# Side-chain changes in an antibody Fv directed at a DUF982 protein

The target is a DUF982 domain-containing protein from the Rhizobium/Agrobacterium group.

Target sequence: MLSVRWDKPVLVGDNLIFGPLEAHKFMMSGWPNIKDREFAVAESTILAALDGRKTPDEAREKFEAALKSAQLN

Starting Fv, with heavy (H:) and light (L:) chains each numbered sequentially: VH: EVQLVQSGAEVKKPGSSVKVSCKASGGYFSSYPISWVRQAPGQGLEWMGAILPILDMANYAQKFQGRVTITADESTSTAYMELSSLRSEDTAVYYCARADYPSYTFAYWGQGTLVTVSS VL: NFMLTQPHSVSESPGKTVTISCTRSSGNIENLFVQWYQQRPGSAPTTVIYEDDKRASGVPDRFSGSIDSSSNSASLTISGLKTEDEADYYCQSYDFNSYAYVFGGGTKLTVL

Structure prediction before any mutation:
């Protein structure tokens, strides 16, 4: 379900990200720092959530960890 | 258990195109990248490109940009690679492979498809 | 963009230990996950090591992987060499910036 949302939006700069698809788009086009292993874990978990293999909230948690590692929060 | 089964060998003339299929079974398809990797006789492995089916996102090695098209059909769990303007240097075994996360390891490989380009 | 460089060939006697290197041309090897594949003639590659040092299912523990930050390289080490280990070996990683998979040039292991 590509439009699925997680229960708490994630703030990046002045923008709120409401789900895995929006997060993935940001990671592919808006990610300003060097991508690290936390980025890879976040991407994999986000894709799993889009495919129904993990929950959206599991993906939000990993996305937040990648933002912290890249100092974007 | 994930398995990747490729279409059969092909003999092609220079200037033509080839389309190779890769059918996945035994697991999730749409959220895993499928790559195409070729190997010319006596040569090493050469990555050509990949597709992420769930987002219909394909990317290509610079060497093949403009000649290769990689697609996927989620309903049949099948990826395709089409290489155009074939030359004799394109004679190779073409593999599909599915990457696993988070390391992007090629955990599953197809059996390979020999494409021979000859006059 | 970076390249992974491997020796073209290595050889060693049965029962001995061999190490195959995989050197990253630019950027730090420690920022990558490094995989190793074994390929026998006429067959598809199979995974031996993933995530630097983890053995794939069914791979004997005489195969090990390691990272050396000082030489900017990964290594595949095979101890207790057997004649069936004779194969081509490839390292591989992923470039997060170009979204490209990168293979080393391959190493032919001969067991004499």
């Amino acid at each position: 379900m590509l439009s699925v949302r997680w229960d708490k939006p994630v703030l990046v700069g002045d923008n709120l990200i409401f789900g895995p698809l929006e997060a993935h788009k940001f990671m592919m086009s808006g990610w300003p720092n060097i991508k690290d292993r936390e980025f890879a874990v976040a991407e994999s978990t986000i894709l799993a959530a889009l495919d129904g293999r993990k929950t959206p909230d599991e993906a939000r948690e990993k996305f937040e960890a990648a933002l912290k590692s890249a100092q974007l929060n | 258990e994930v398995q990747l089964v490729q279409s059969g060998a092909e003999v092609k003339k220079p200037g033509s195109s080839v389309k190779v299929s890769c059918k996945a079974s035994g697991g999730y398809f749409s959220s895993y990248p499928i790559s195409w990797v070729r190997q010319a006789p006596g040569q090493g492995l050469e990555w050509m490109g990949a597709i992420l089916p769930i987002l219909d996102m394909a990317n290509y090695a610079q060497k093949f940009q403009g000649r290769v098209t990689i697609t996927a059909d989620e309903s049949t769990s099948t990826a395709y690679m089409e290489l155009s303007s074939l030359r004799s240097e394109d004679t190779a075994v073409y593999y599909c492979a599915r990457a696993d996360y988070p390391s992007y390891t090629f955990a599953y490989w197809g059996q390979g498809t020999l494409v021979t380009v000859s006059s | 963009n970076f390249m992974l460089t491997q020796p073209h060939s290595v050889s060693e006697s049965p029962g001995k230990t061999v190490t195959i290197s995989c050197t990253r041309s630019s950027g730090n090897i420690e920022n990558l996950f490094v995989q190793w594949y074994q390929q026998r003639p006429g067959s598809a590659p199979t995974t031996v090591i993933y995530e630097d040092d983890k053995r794939a299912s069914g791979v004997p523990d005489r195969f090990s992987g390691s990272i050396d930050s000082s030489s900017n390289s990964a290594s595949l080490t095979i101890s207790g060499l057997k004649t069936e280990d004779e194969a081509d070996y490839y390292c591989q990683s992923y470039d997060f910036n170009s979204y490209a998979y990168v293979f080393g040039g391959g190493t032919k292991l001969t067991v004499l």

All structures and effects described here come from comparing computed complexes, not from measurement.

## 1. H:Tyr28Phe

H:Tyr28, in CDR-H1, rests against target Arg53. Computationally, the mutant carrying H:Tyr28Phe binds comparably to the starting design, which remains the current lead. Phenylalanine keeps the same contact, suggesting that the hydroxyl adds little.

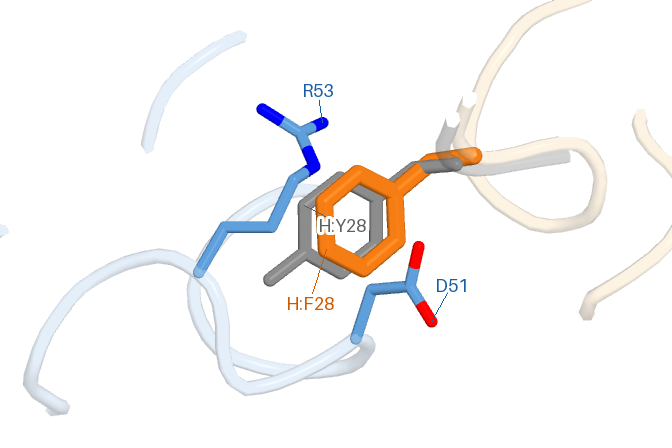
H:Tyr28Phe beside target Asp51 and Arg53, with the old side chain gray, the new one orange and target residues blue. Each close-up shows one of several predicted models, with close polar atoms joined by dashes; some don't hold up in repeat predictions, and the text doesn't count them.

## 2. H:Tyr28Asp + H:Ser31Trp

H:Tyr28 meets target Arg53, while nearby H:Ser31 lies against target Leu47 and Asp51 and hydrogen-bonds to Asp51 and Arg53. With both changes, the binder is predicted to bind far less avidly. No reliable complex emerges. Tryptophan may crowd the serine's site, and aspartate may be repelled by target Asp51, but their effects cannot be separated.

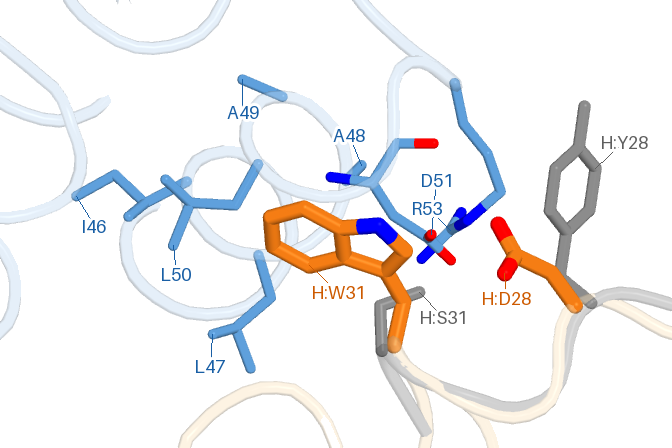
H:Tyr28Asp + H:Ser31Trp overlaid on the lead's pose, near target Leu47, Asp51 and Arg53.

## 3. H:Ile54Tyr + L:Asn97Gln

H:Ile54, in CDR-H2, sits against target Leu2, Leu50 and Asp51; L:Asn97, in CDR-L3, grazes target Lys35. In the predictions, this mutant greatly underperforms the current lead. Its placement is uncertain. Tyrosine might be too bulky for the leucine patch, although the glutamine could also contribute.

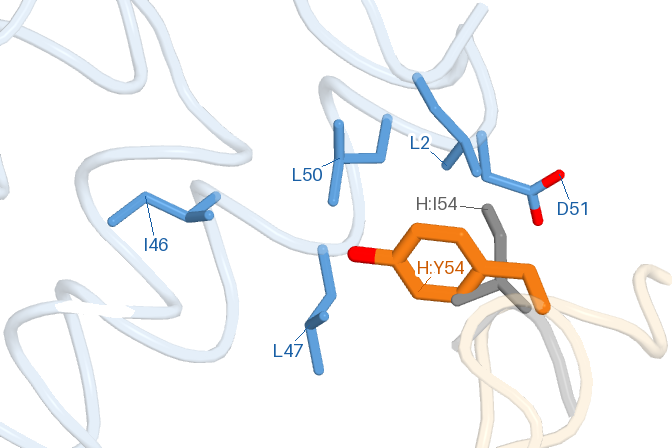
H:Ile54Tyr overlaid on the lead's pose, near target Leu2, Leu50 and Asp51.

## 4. H:Tyr32Phe

H:Tyr32, in CDR-H1, both leans on target Arg53 and hydrogen-bonds to it. Computed binding with H:Tyr32Phe is comparable to that of the current lead, which is retained. The ring contact survives, while that hydrogen bond and another from L:Tyr99 to target Lys35 disappear. Packing probably supplies most of this position's value.

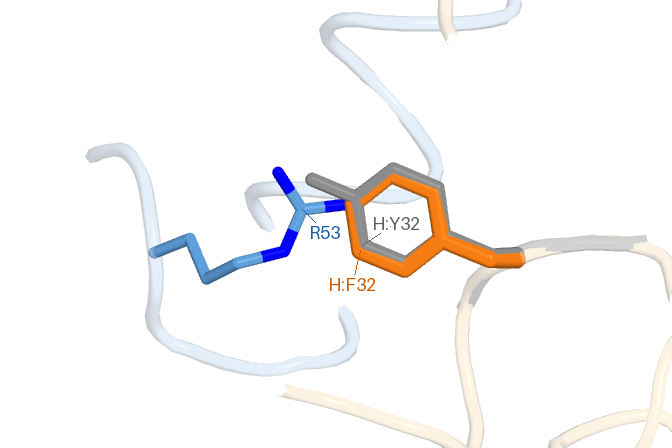
H:Tyr32Phe beside target Arg53.

## 5. H:Ser31Leu + H:Tyr104Phe

H:Ser31 hydrogen-bonds to target Asp51 and Arg53, and H:Tyr104, in CDR-H3, to target Glu43. With these changes, the binder is expected to bind far less avidly. It cannot be placed with confidence. Both changes remove a hydroxyl, and leucine adds bulk, so lost polar contacts or crowding could be responsible.

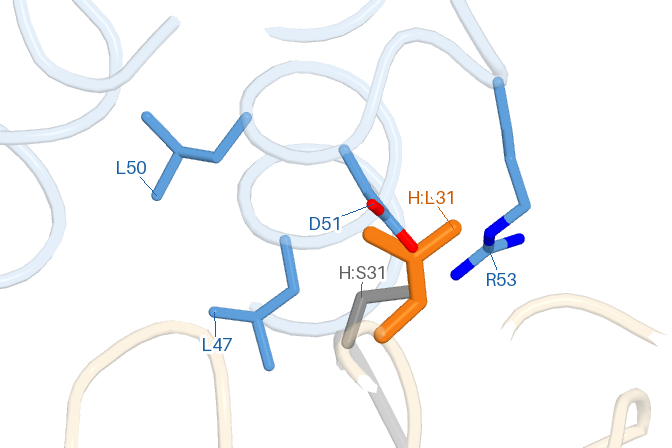
H:Ser31Leu overlaid on the lead's pose, near target Leu47, Asp51 and Arg53.

## 6. H:Tyr28Glu

This change replaces the ring lying against target Arg53 with an acidic side chain. Assessed computationally, the mutant underperforms the current lead. Glutamate still touches Arg53 but forms no salt bridge, and H:Ser31 loses its backbone hydrogen bond to target Asp51. That nearby aspartate may make negative charge unwelcome, whereas a neutral ring is tolerated.

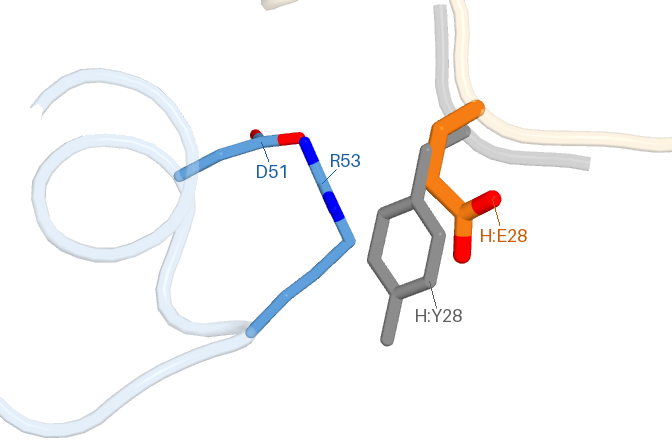
H:Tyr28Glu beside target Asp51 and Arg53.

## 7. H:Tyr101Leu

H:Tyr101, in CDR-H3, covers Ser44 and Leu47 on a target helix. Computationally, the mutant carrying H:Tyr101Leu binds more favorably and becomes the current lead. Leucine keeps only the Ser44 contact, and neighboring H:Pro102 now reaches Ser44 too. The smaller side chain may let the loop settle more snugly on the helix.

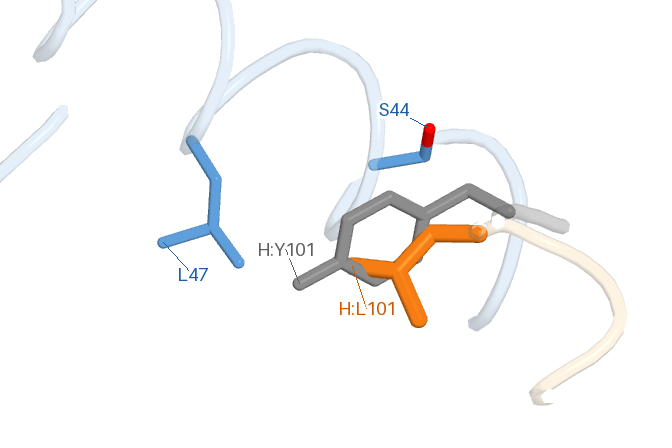
H:Tyr101Leu beside target Ser44 and Leu47.

## 8. L:Tyr101Val

L:Tyr101, in CDR-L3, has no persistent contact with the target. With L:Tyr101Val, the binder is predicted to bind more avidly, and this change joins H:Tyr101Leu in the current lead.

Valine also stays off the target, but the contacts around it shift. L:Phe96 gains target Asp36 and Arg37 while giving up Phe39 and a backbone hydrogen bond to Lys35. L:Asn97 now hydrogen-bonds to the target Lys35 backbone, and H:Tyr104 loses its bond to target Glu43. The benefit is probably indirect, through repositioning of CDR-L3.

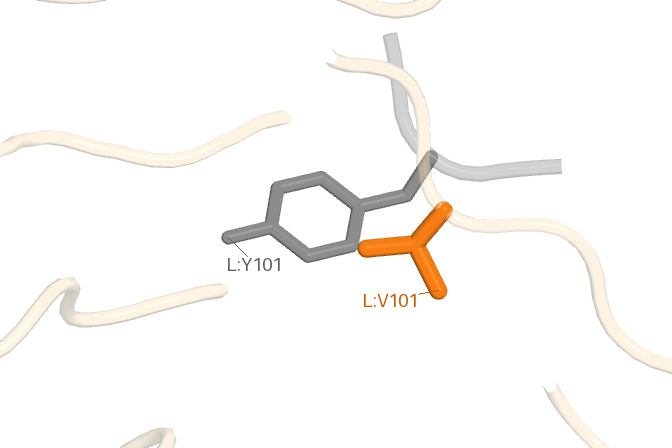
L:Tyr101Val, with no target residue close enough to draw.

## 9. H:Ser31Gln + H:Pro102His

H:Ser31 sits among target Leu47, Asp51 and Arg53, and H:Pro102 against target Ala40, Val41 and Ser44. As modelled, this mutant underperforms the current lead by a wide margin. No dependable binding mode is found. Both changes enlarge compact residues lying against the target, so either might obstruct its approach.

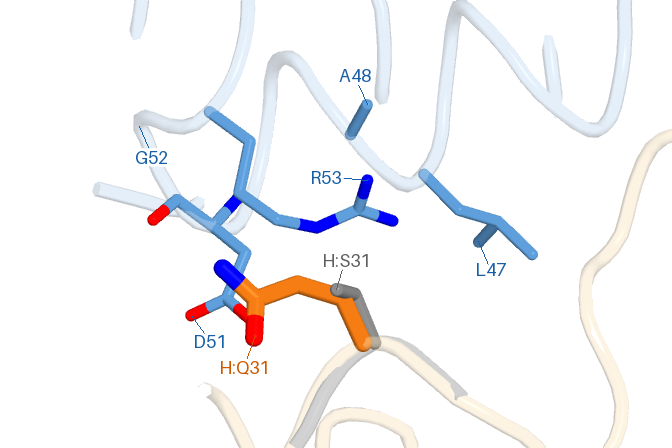
H:Ser31Gln overlaid on the lead's pose, near target Leu47, Asp51 and Arg53.

## 10. L:Ile29Val

L:Ile29, in CDR-L1, only brushes target Arg37. Computationally, the mutant carrying L:Ile29Val binds comparably to the current lead and is not carried forward. Valine makes the same marginal contact, so the extra carbon appears unimportant.

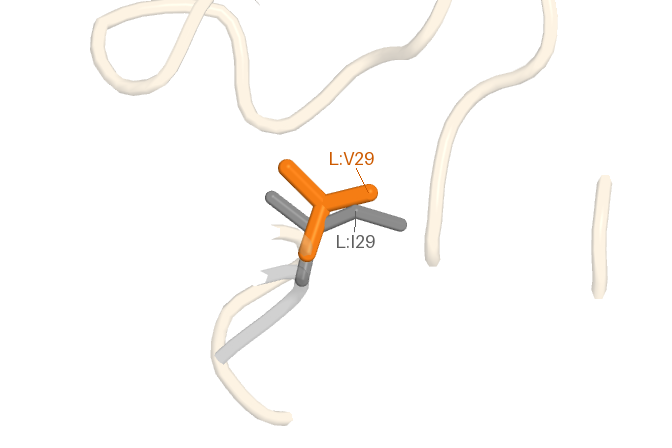
L:Ile29Val, with no target residue near enough to show.

## 11. H:Tyr28Phe + H:Tyr32Phe

Both tyrosines lie against target Arg53, and H:Tyr32 also hydrogen-bonds to it. With both replaced, the binder is expected to bind much as before, leaving the current lead unchanged. The rings keep their contacts without the hydrogen bond, which again suggests that aromatic packing matters more than the hydroxyls.

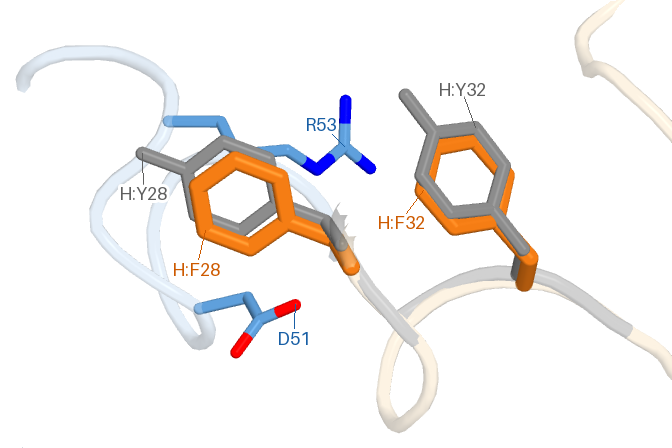
H:Tyr28Phe + H:Tyr32Phe beside target Asp51 and Arg53.

## 12. H:Tyr104His

In the current lead, H:Tyr104 no longer contacts the target consistently. In the predictions, the histidine mutant performs like the lead and is not adopted. Histidine just reaches target Glu43. L:Phe96 trades target Asp36 and Arg37 for its earlier Lys35 and Phe39 contacts, L:Tyr99 gains a hydrogen bond to the target Met28 backbone, and H:Leu101 loses a backbone hydrogen bond to target Ser44. These shifts may roughly cancel.

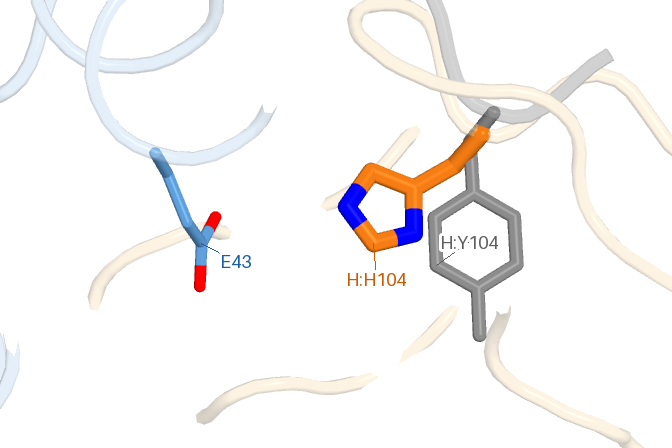
H:Tyr104His beside target Glu43.

## 13. L:Glu30Asp

L:Glu30, in CDR-L1, hydrogen-bonds through its backbone to target Arg37. Computed binding with L:Glu30Asp is comparable, and the current lead stands. Aspartate preserves the bond, presumably because a main-chain contact depends little on side-chain length.

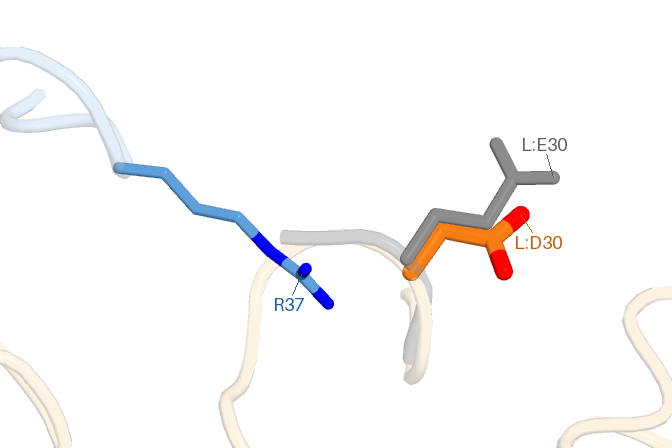
L:Glu30Asp beside target Arg37.

## 14. L:Phe33Gln

L:Phe33, in CDR-L1, rests against target Arg37. With L:Phe33Gln, the binder is predicted to bind about as avidly as the current lead, which keeps phenylalanine. Glutamine scarcely reaches Arg37, and the salt bridge from L:Asp52 to that arginine is lost, while H:Leu55 gains contact with target Leu47. The contacts do not clearly explain why the losses cost so little.

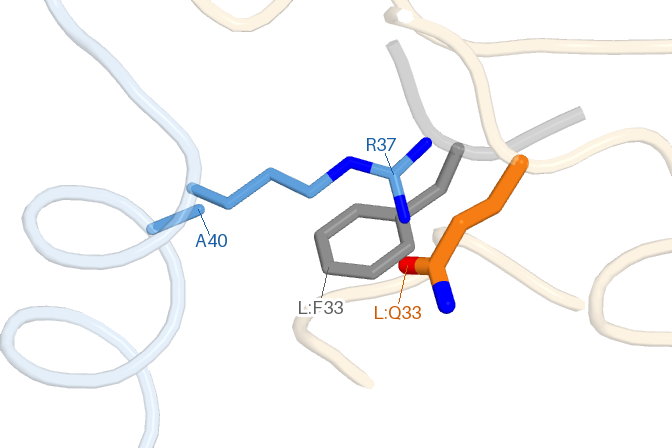
L:Phe33Gln beside target Arg37 and Ala40.

## 15. H:Phe106Leu + L:Tyr94Phe

Neither H:Phe106, in CDR-H3, nor L:Tyr94, in CDR-L3, maintains contact with the target. Assessed computationally, the mutant outperforms the current lead and replaces it.

The new residues likewise make no lasting contact. However, H:Tyr104 regains its hydrogen bond to target Glu43, L:Asn31 meets target Asp36, and L:Phe33 reaches target Ala40. Backbone hydrogen bonds from H:Ser31 to target Asp51 and from H:Leu101 to target Ser44 are lost, as is the contact of L:Phe96 with target Asp36. Repacking behind the loops may improve their fit, but neither change can be credited alone.

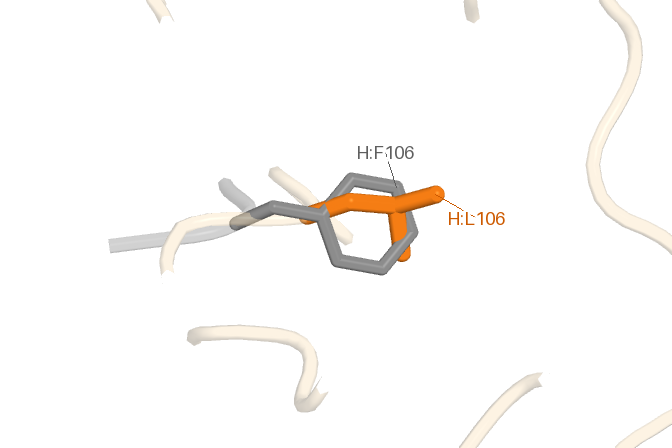
H:Phe106Leu, with no target residue close enough to draw.

## What the predictions favor

The best design of the series carries H:Tyr101Leu + H:Phe106Leu + L:Tyr94Phe + L:Tyr101Val. It is predicted to bind far better than the starting Fv, with a confidently modelled interface.

Final sequence: VH: EVQLVQSGAEVKKPGSSVKVSCKASGGYFSSYPISWVRQAPGQGLEWMGAILPILDMANYAQKFQGRVTITADESTSTAYMELSSLRSEDTAVYYCARADLPSYTLAYWGQGTLVTVSS VL: NFMLTQPHSVSESPGKTVTISCTRSSGNIENLFVQWYQQRPGSAPTTVIYEDDKRASGVPDRFSGSIDSSSNSASLTISGLKTEDEADYYCQSFDFNSYAVVFGGGTKLTVL

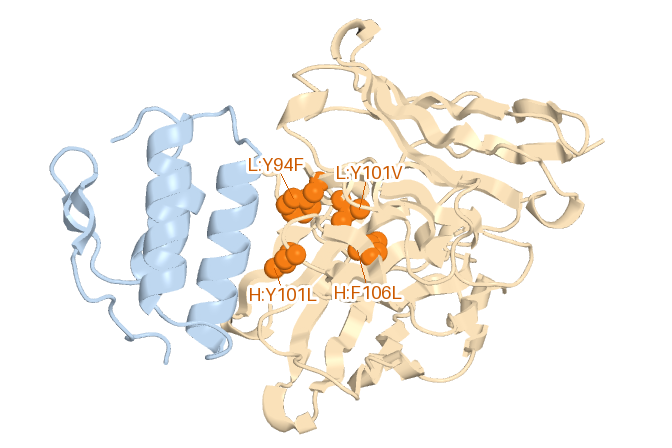
The final complex, with the target pale blue, the binder pale orange and side chains that differ from the start as orange spheres.

Around target Asp51 and Arg53, the predictions favor aromatic rings at H:28 and H:32, with or without hydroxyls, and a small hydrogen-bonding serine at H:31. Hydrophobic H:Leu52 and H:Ile54 cover target Leu47 and Leu50, while H:Leu55 and H:Met57 meet target His24. Along the target helix from Ala40 to Ser44, leucine is preferred to tyrosine at H:101, next to compact H:Pro102.

The light chain holds target Arg37 through the CDR-L1 backbone, L:Phe33 and acidic L:Asp52, and the changes tried in CDR-L1 are tolerated. Aromatic L:Phe96 covers target Lys35, Phe39 and Ala40, and L:Tyr99 meets target Met28 and Glu43. Behind these contacts, the predictions favor smaller nonpolar residues: valine at L:101 and, as a pair, H:Leu106 and L:Phe94.

The predictions argue against negative charge at H:28. They also suggest caution with larger residues at H:31, H:54 and H:102, although that evidence comes entirely from double mutants.